Learning what a nanobody needs to hold an eL8/eL30/eS12/Gadd45-family domain

The surface this binder covers is mostly greasy, built from helices and the loops beside them, with a few charged and polar residues set among the nonpolar ones. It belongs to a ribosomal protein eL8/eL30/eS12/Gadd45 domain-containing protein from Scleractinia, the stony corals. The binder is a nanobody, a single antibody domain that reaches its target mainly through three loops, CDR1, CDR2 and CDR3. Structures and outcomes here are all computed, not measured, so whether any of these designs really binds is unknown.

The target's sequence is: MTQETIENETDEFCRENMGDMVHRLKIRWALQEVLNQAQINGHLVCGVHDAANELAVDLDTIGLCVLVENPRADAGIQVHCRLIEAYCWECAIPVIKVNNSCKLSEMTKHHMMLREPLHCVLVKNLSSDVESVSTLLQFARHSPAPLLKIT

The starting nanobody's sequence is: QVQLQESGGGLEQAGDSLRLSCAASGLNFYLSRMGWFRQAPGKEREFVAYIEWFRGRTYYTNSVKGRFTISRDNAKNTVYLQMNSLKPEDTAVYYCARLRRGSTENLLPAANYWGQGTQVTVSS

This is the structural model for those sequences.
Amino acid sequence: MTQETIENETDEFCRENMGDMVHRLKIRWALQEVLNQAQINGHLVCGVHDAANELAVDLDTIGLCVLVENPRADAGIQVHCRLIEAYCWECAIPVIKVNNSCKLSEMTKHHMMLREPLHCVLVKNLSSDVESVSTLLQFARHSPAPLLKIT
Amino acid sequence: QVQLQESGGGLEQAGDSLRLSCAASGLNFYLSRMGWFRQAPGKEREFVAYIEWFRGRTYYTNSVKGRFTISRDNAKNTVYLQMNSLKPEDTAVYYCARLRRGSTENLLPAANYWGQGTQVTVSS
């Protein structure tokens, strides 16, 4: 392995990491924008129990499900989230997972309601004509429920 | 207002192929399934195939599996049904439909918007 070969492998690694970071920031900004508009318009359904109810009674209006992937969460919360994810998969509802319940609560302004940490949010009445929505939907197609790291 | 317009029907010989199109407007397609039903003379309307918008997953009735292919063009808001190896029992009026989300059961009640239909006739 020559010095030039080592430098080339390092450059490729750095370019890939930088590009991935920029892409993740774009997705995070799109999520923040979508959640802001939904909160203003009254189109958020927050919490696993309210989400399960809304999926049962108003399925056709639900455009996105955001779940918190937290292996330390209560076992009941984890089971409800897995059931919600499976149902969303069956019904072709886009799912995005995030790694931070507190940040999700901040992004939805849910923490201002003095409630428990947020593990599930449904977003209703989305339009694919909106650029931020289109960005999230493209990200959600990468895998069944891709993880977006937010800090 | 949702509007669905079928085209491409006609008279074919058994073994031939035919492609149906359904142009759709007035619908946010990423929240729906789009599909085809057919109705032979004197029979009830039956499900043929659907495609879901978001992931493009497809589902077919058994009698057309392997012969028919449903697809969509997101840019044109159009759904297609490619019908290969046509049989006389495929003779029917074919309807484009928008289906609410749900299971693969009770598909006829899930259809809440319909096109006017296009005739497909397959002679022996």

Residues are counted straight along each chain, not by an antibody numbering scheme. On the target, the helices supply L59, D60, W89, E90, C91, S134, L137, A140 and R141, and the loops supply I62, A92, I93, P94 and L126 to S128. In the starting model, CDR1 lies near L126, with N28 and Y30 both bonding to its backbone. CDR2 brings F54 to P94, L137, A140 and R141, and R57 to W89. CDR3 sends R100 to D60 and R101 to L59, I62, C91 and I93. This starting design is the first current lead.

Take the binder's R55, in CDR2. It rests against the target's W89 and P144 and hydrogen-bonds to the backbone of A140, S143 and P144. The mutant R55→Y/S103→A also changes S103, a CDR3 residue with no steady contact. Does it strengthen how the binder holds onto the target? Yes, binding is predicted to strengthen, and this mutant becomes the current lead. Y55 gives up those hydrogen bonds and sits against W89 and A92. An aromatic ring probably suits this nonpolar spot, though the two mutations were not separated.

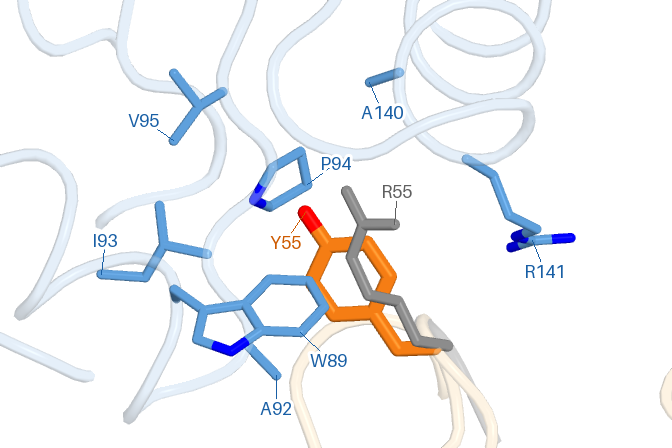
Close-up of R55→Y near the target's W89, A92, I93, P94, V95, A140 and R141, with the old side chain gray, the new one orange and the target blue. Here and below, any dashes link polar atoms that lie close in one sampled model; the text goes by what most predictions agree on, which may be fewer bonds.

Now N28 in CDR1, whose side chain hydrogen-bonds to the backbone of the target's L126. Tag the N28→H mutant: better, worse or tie? Tie, by prediction, so the current lead stays. H28 only grazes L126 and S127. The lost hydrogen bond seems to cost little here, and the contacts don't show what makes up for it.

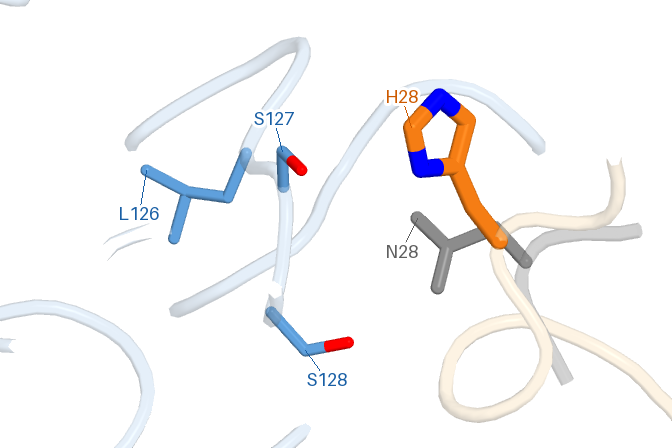
Close-up of N28→H, with the target's L126, S127 and S128.

Suppose the same mutation comes with two more, as N28→H/W53→I/N112→D. N28 still bonds to L126's backbone in the current lead, while W53 in CDR2 and N112 in CDR3 have no steady contact with the target. Does this weaken binding? No, it is predicted to strengthen it, and the mutant becomes the current lead. H28 again touches L126 only lightly, and I53 and D112 make no steady contact. Since N28→H alone was a tie, the gain probably depends on W53→I, N112→D or the combination, but the contacts don't explain it.

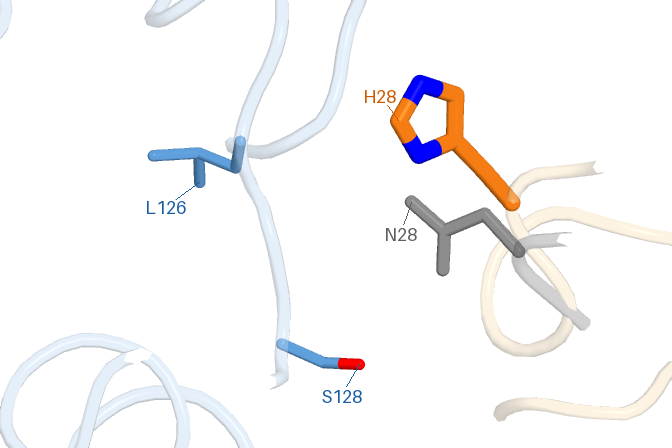
Close-up of N28→H, with the target's L126 and S128.

What about R57, in CDR2? Its long side chain lies against the target's W89 and hydrogen-bonds to that residue's backbone. Does R57→N strengthen the hold? No, binding is predicted to get much weaker, and the current lead stays. N57 hardly reaches W89 and loses the hydrogen bond. Asparagine is polar too, so its shorter length is the likely problem.

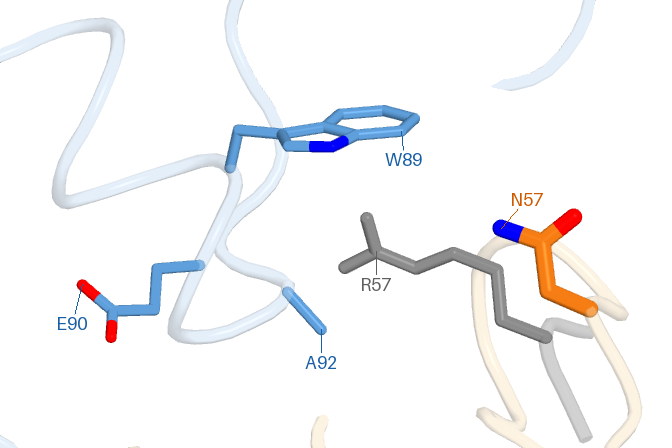
Close-up of R57→N, with the target's W89, E90 and A92.

R101, in CDR3, hydrogen-bonds to the backbone of the target's L59 and I62 and rests on L59 and I93. How would you tag R101→M: better, worse or tie? Worse, and by a large predicted margin, so the current lead stays. M101 still touches L59, adds A92, and bonds to D60 through its own backbone, while Y30 elsewhere loses P94. Methionine keeps some greasy contact, but its side chain cannot replace arginine's hydrogen bonds, which is the likely reason.

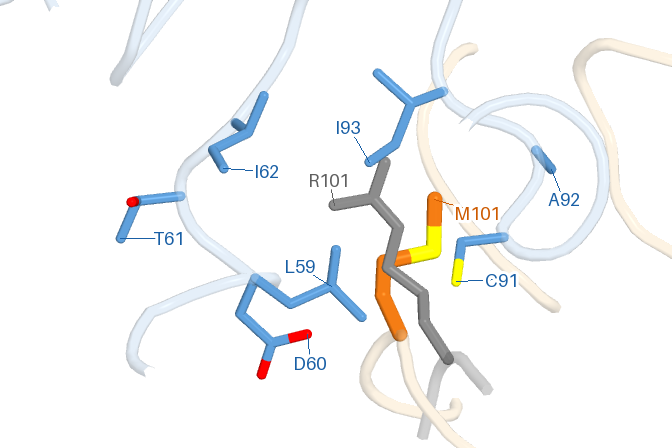
Close-up of R101→M, with the target's L59, D60, T61, I62, C91, A92 and I93.

Three CDR2 residues change together in F54→L/Y55→F/R57→I. F54 lies against the target's P94, L137, A140 and R141, Y55 meets W89 and A92, and R57 holds W89. Does this mutant weaken binding? Yes, the prediction is far weaker, and the current lead stays. The model finds no reliable placement, so there are no new contacts to read. Losing R57 fits the harm seen with R57→N, but the shares of the other two mutations are unknown.

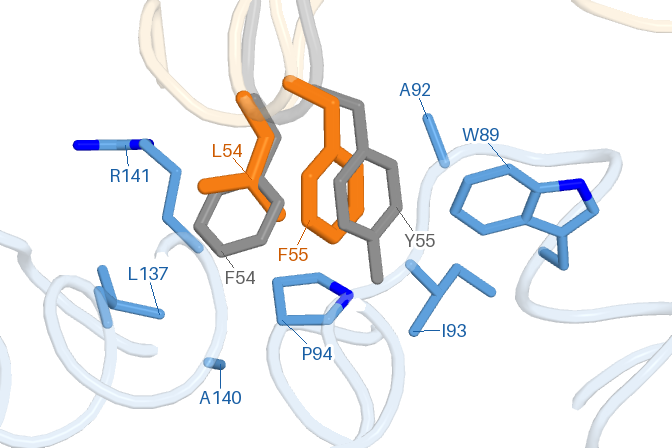
Close-up of F54→L and Y55→F laid onto the earlier design's pose, with the target's W89, A92, I93, P94, L137, A140 and R141.

Now remove just two hydroxyl groups, with Y30→F/Y55→F. Y30 hydrogen-bonds to the backbone of the target's G63 and touches P94, S128 and L137; Y55 touches W89 and A92. Does the pair strengthen the hold? No, binding is predicted to weaken, and the current lead stays. F55 keeps both its neighbors, whereas F30 keeps S128 and L137 but loses G63 and P94. The visible loss is at position 30, though the two mutations were not tested apart.

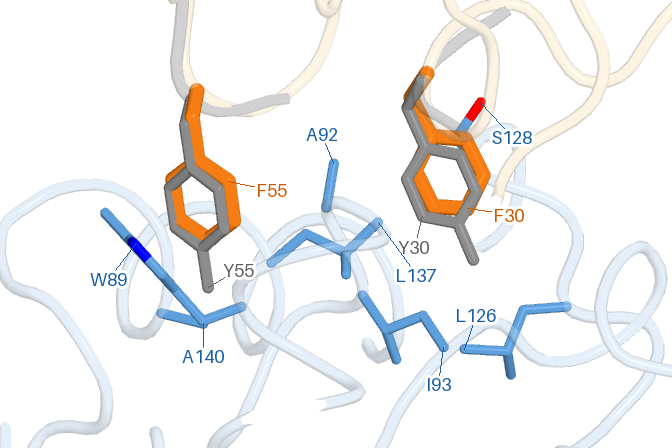
Close-up of Y30→F and Y55→F, with the target's W89, A92, I93, L126, S128, L137 and A140.

Consider H28→N/Y30→H/R57→T. In the current lead, H28 only skims the target's L126, Y30 bonds to G63 and touches P94, S128 and L137, and R57 grips W89. Better, worse or tie? Far worse, by prediction, and the current lead stays. N28 regains a hydrogen bond to L126's backbone, but H30 keeps only S128 and T57 has no steady contact. The loss of W89 at position 57 echoes R57→N, so it is a likely contributor, though not an isolated one.

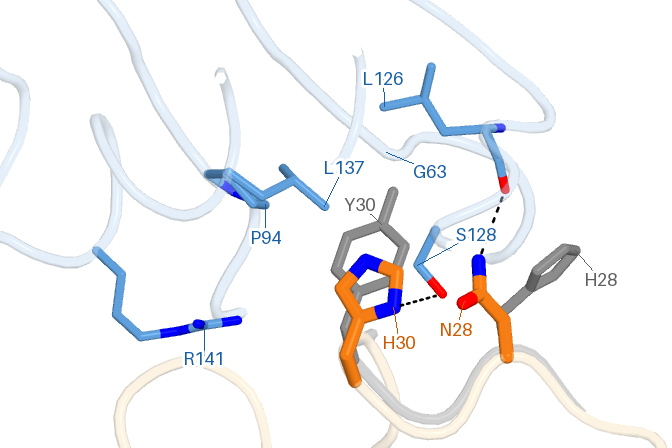
Close-up of H28→N and Y30→H, with the target's G63, P94, L126, S128, L137 and R141.

What if acid enters the loops, as F54→E/Y55→L/T104→E? F54 sits on P94, L137, A140 and R141 of the target, Y55 on W89 and A92, and T104 in CDR3 lightly meets E90. Does this weaken binding? Yes, greatly, according to the prediction, and the current lead stays. The binder shifts to a different pose: E54 now meets H142 and S143, while L55 and E104 have no steady contact. A charged side chain probably fits poorly among F54's largely nonpolar neighbors, but three mutations share the result.

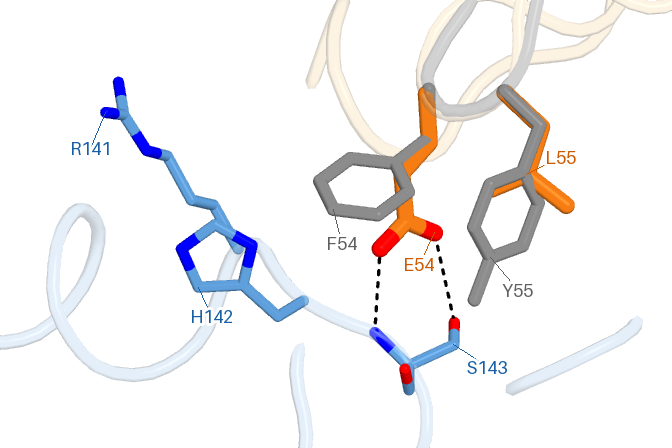
Close-up of F54→E and Y55→L, with the old binder laid onto the new pose and the target's R141, H142 and S143.

Return to Y30, which bonds to the backbone of the target's G63 and lies against P94, S128 and L137. Does Y30→R strengthen how the binder holds on? Yes, predicted binding is stronger, and this mutant becomes the current lead. R30 leaves those neighbors to contact and hydrogen-bond S134. Nearby, H28 now rests on L126 and S128, and L31 gains P94. Arginine's long, polar side chain plausibly suits the polar serine.

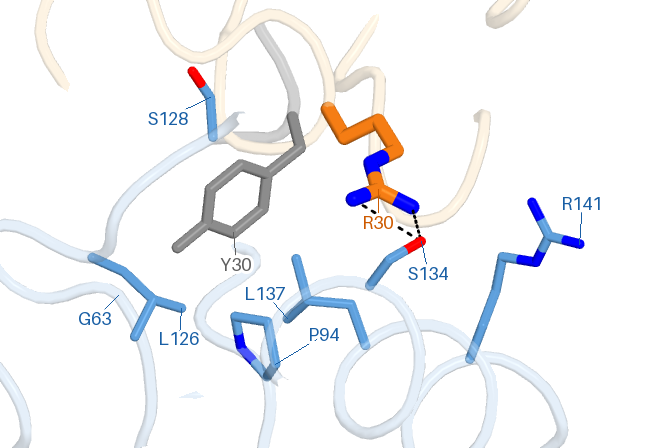
Close-up of Y30→R, with the target's G63, P94, L126, S128, S134, L137 and R141.

Next comes E52→P/R57→K/R101→Y. E52, in CDR2, touches the target's A92; R57 holds W89; R101 hydrogen-bonds to the backbone of L59, I62 and C91 and also meets D60 and I93. Would you tag it better, worse or tie? Worse, by a large predicted margin, so the current lead stays. No dependable pose emerges, so the new side chains' contacts cannot be judged. Keeping a positive charge with K57 does not rescue the group, and replacing R101 is a plausible part of the harm, as with R101→M.

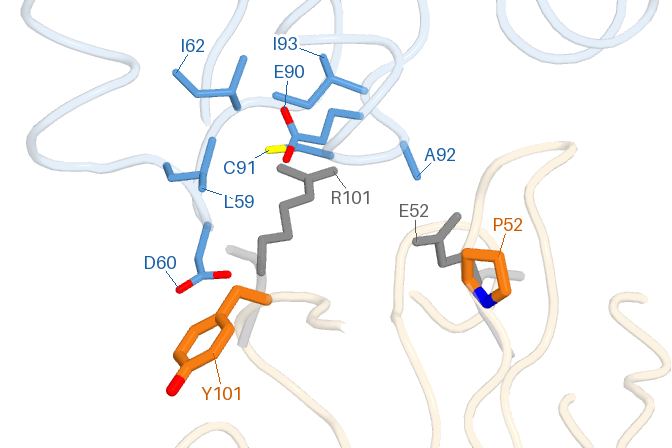
Close-up of E52→P and R101→Y laid onto the earlier design's pose, with the target's L59, D60, I62, E90, C91, A92 and I93.

In the current lead, H28 hydrogen-bonds to the backbone of the target's L126 and touches S128, F54 covers P94, L137, A140 and R141, and R57 holds W89. Does H28→F/F54→D/R57→I weaken binding? Yes, the predicted loss is large, and the current lead stays. Again the model commits to no pose. D54 puts a charge where an aromatic ring met mainly nonpolar residues, a likely mismatch, but the trio cannot be untangled.

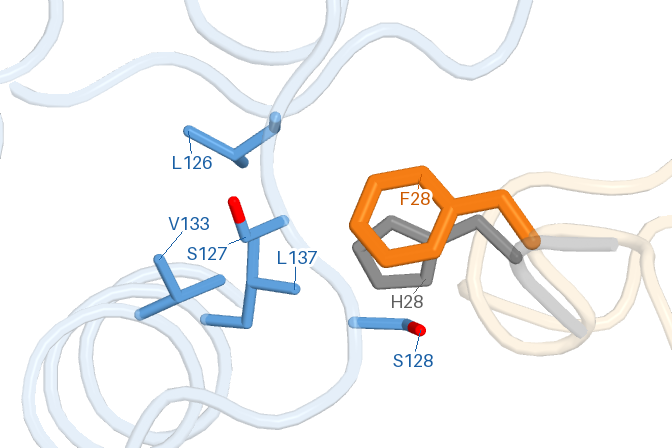
Close-up of H28→F laid onto the earlier design's pose, with the target's L126, S127, S128, V133 and L137.

Is a bigger ring at position 55 an advantage? Y55 touches the target's W89 and A92, and R100 in CDR3 sits against D60. Does Y55→W/R100→N strengthen the hold? No, binding is predicted to be far weaker, and the current lead stays. W55 actually gains R141 and S143, but N100 scarcely meets D60, H28 loses its bond to L126, and R101 loses D60 and I93. Swapping a positive residue for a neutral one beside acidic D60 may hurt, though W55 could share the blame.

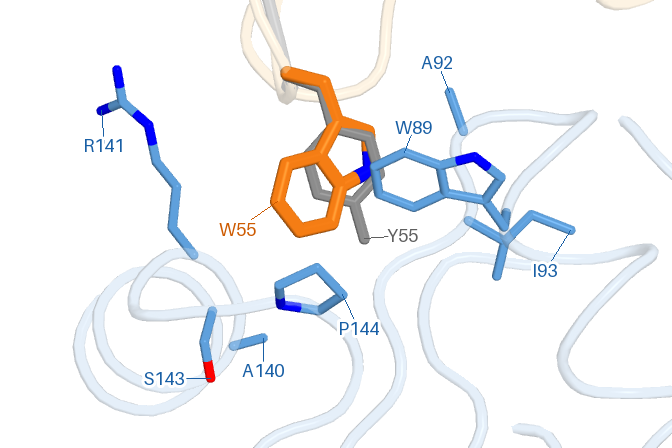
Close-up of Y55→W, with the target's W89, A92, I93, A140, R141, S143 and P144.

Here two CDR1 residues go back to their starting identities: H28→N/R30→Y/I53→L. H28 bonds to the backbone of the target's L126 and touches S128, R30 bonds to S134, and I53 has no steady contact. Better, worse or tie? Worse, by prediction, and the current lead stays. N28 keeps the L126 bond and Y30 recovers G63, P94, S128 and L137, but L31 loses P94 and L137, and R101 loses its backbone bond to D60. Losing R30 probably matters, since Y30→R alone was favorable.

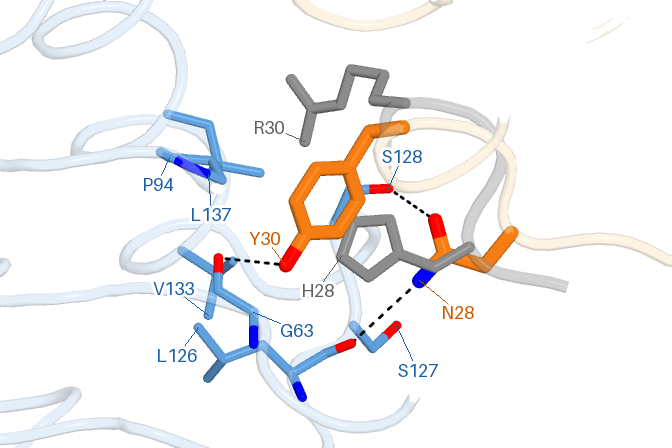
Close-up of H28→N and R30→Y, with the target's G63, P94, L126, S127, S128, V133 and L137.

Consider F54→W/Y55→M/R101→S. F54 meets the target's P94, L137, A140 and R141, Y55 meets W89 and A92, and R101 bonds to the backbone of L59, I62 and C91. Does this mutant weaken binding? Yes, very much so in the prediction, and the current lead stays. No trustworthy pose remains to show what W54, M55 or S101 would touch. Serine is much shorter than arginine, so lost reach at 101 is a likely factor, but not a proven one.

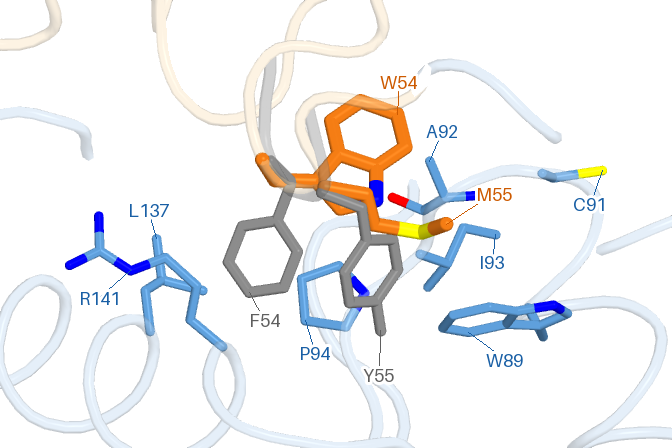
Close-up of F54→W and Y55→M laid onto the earlier design's pose, with the target's W89, C91, A92, I93, P94, L137 and R141.

The best design overall is therefore the Y30→R mutant, which also carries R55→Y, S103→A, N28→H, W53→I and N112→D. Its predicted binding is far stronger than the starting design's.

The final nanobody's sequence is: QVQLQESGGGLEQAGDSLRLSCAASGLHFRLSRMGWFRQAPGKEREFVAYIEIFYGRTYYTNSVKGRFTISRDNAKNTVYLQMNSLKPEDTAVYYCARLRRGATENLLPAADYWGQGTQVTVSS

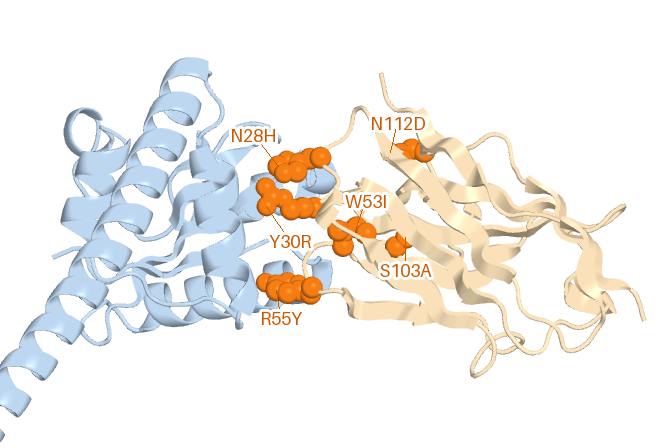
The whole final complex, with the target pale blue, the binder pale orange, and side chains that differ from the start shown as orange spheres.

So what does this target want from a binder? The predictions most clearly favor arginine at binder positions 57 and 101. R57 needs reach and hydrogen bonding at W89, and R101 needs them along L59, I62 and C91; one mutation alone at either site is predicted to be very costly. At position 30, arginine near S134 is favored over tyrosine, while phenylalanine and histidine appeared only in weaker combinations.

Position 55 seems to suit tyrosine against W89 and A92, and more contact from tryptophan did not bring a better result. F54 is best kept as an aromatic over P94, L137 and A140: every mutant that changed it did far worse, even with tryptophan, though never alone. R100 beside D60 also looks worth keeping, with the same doubt. Position 28 tolerates asparagine or histidine. Above all, avoid short or greasy replacements for R57 and R101, be wary of acid at position 54, and don't judge a mutation by its number of contacts alone.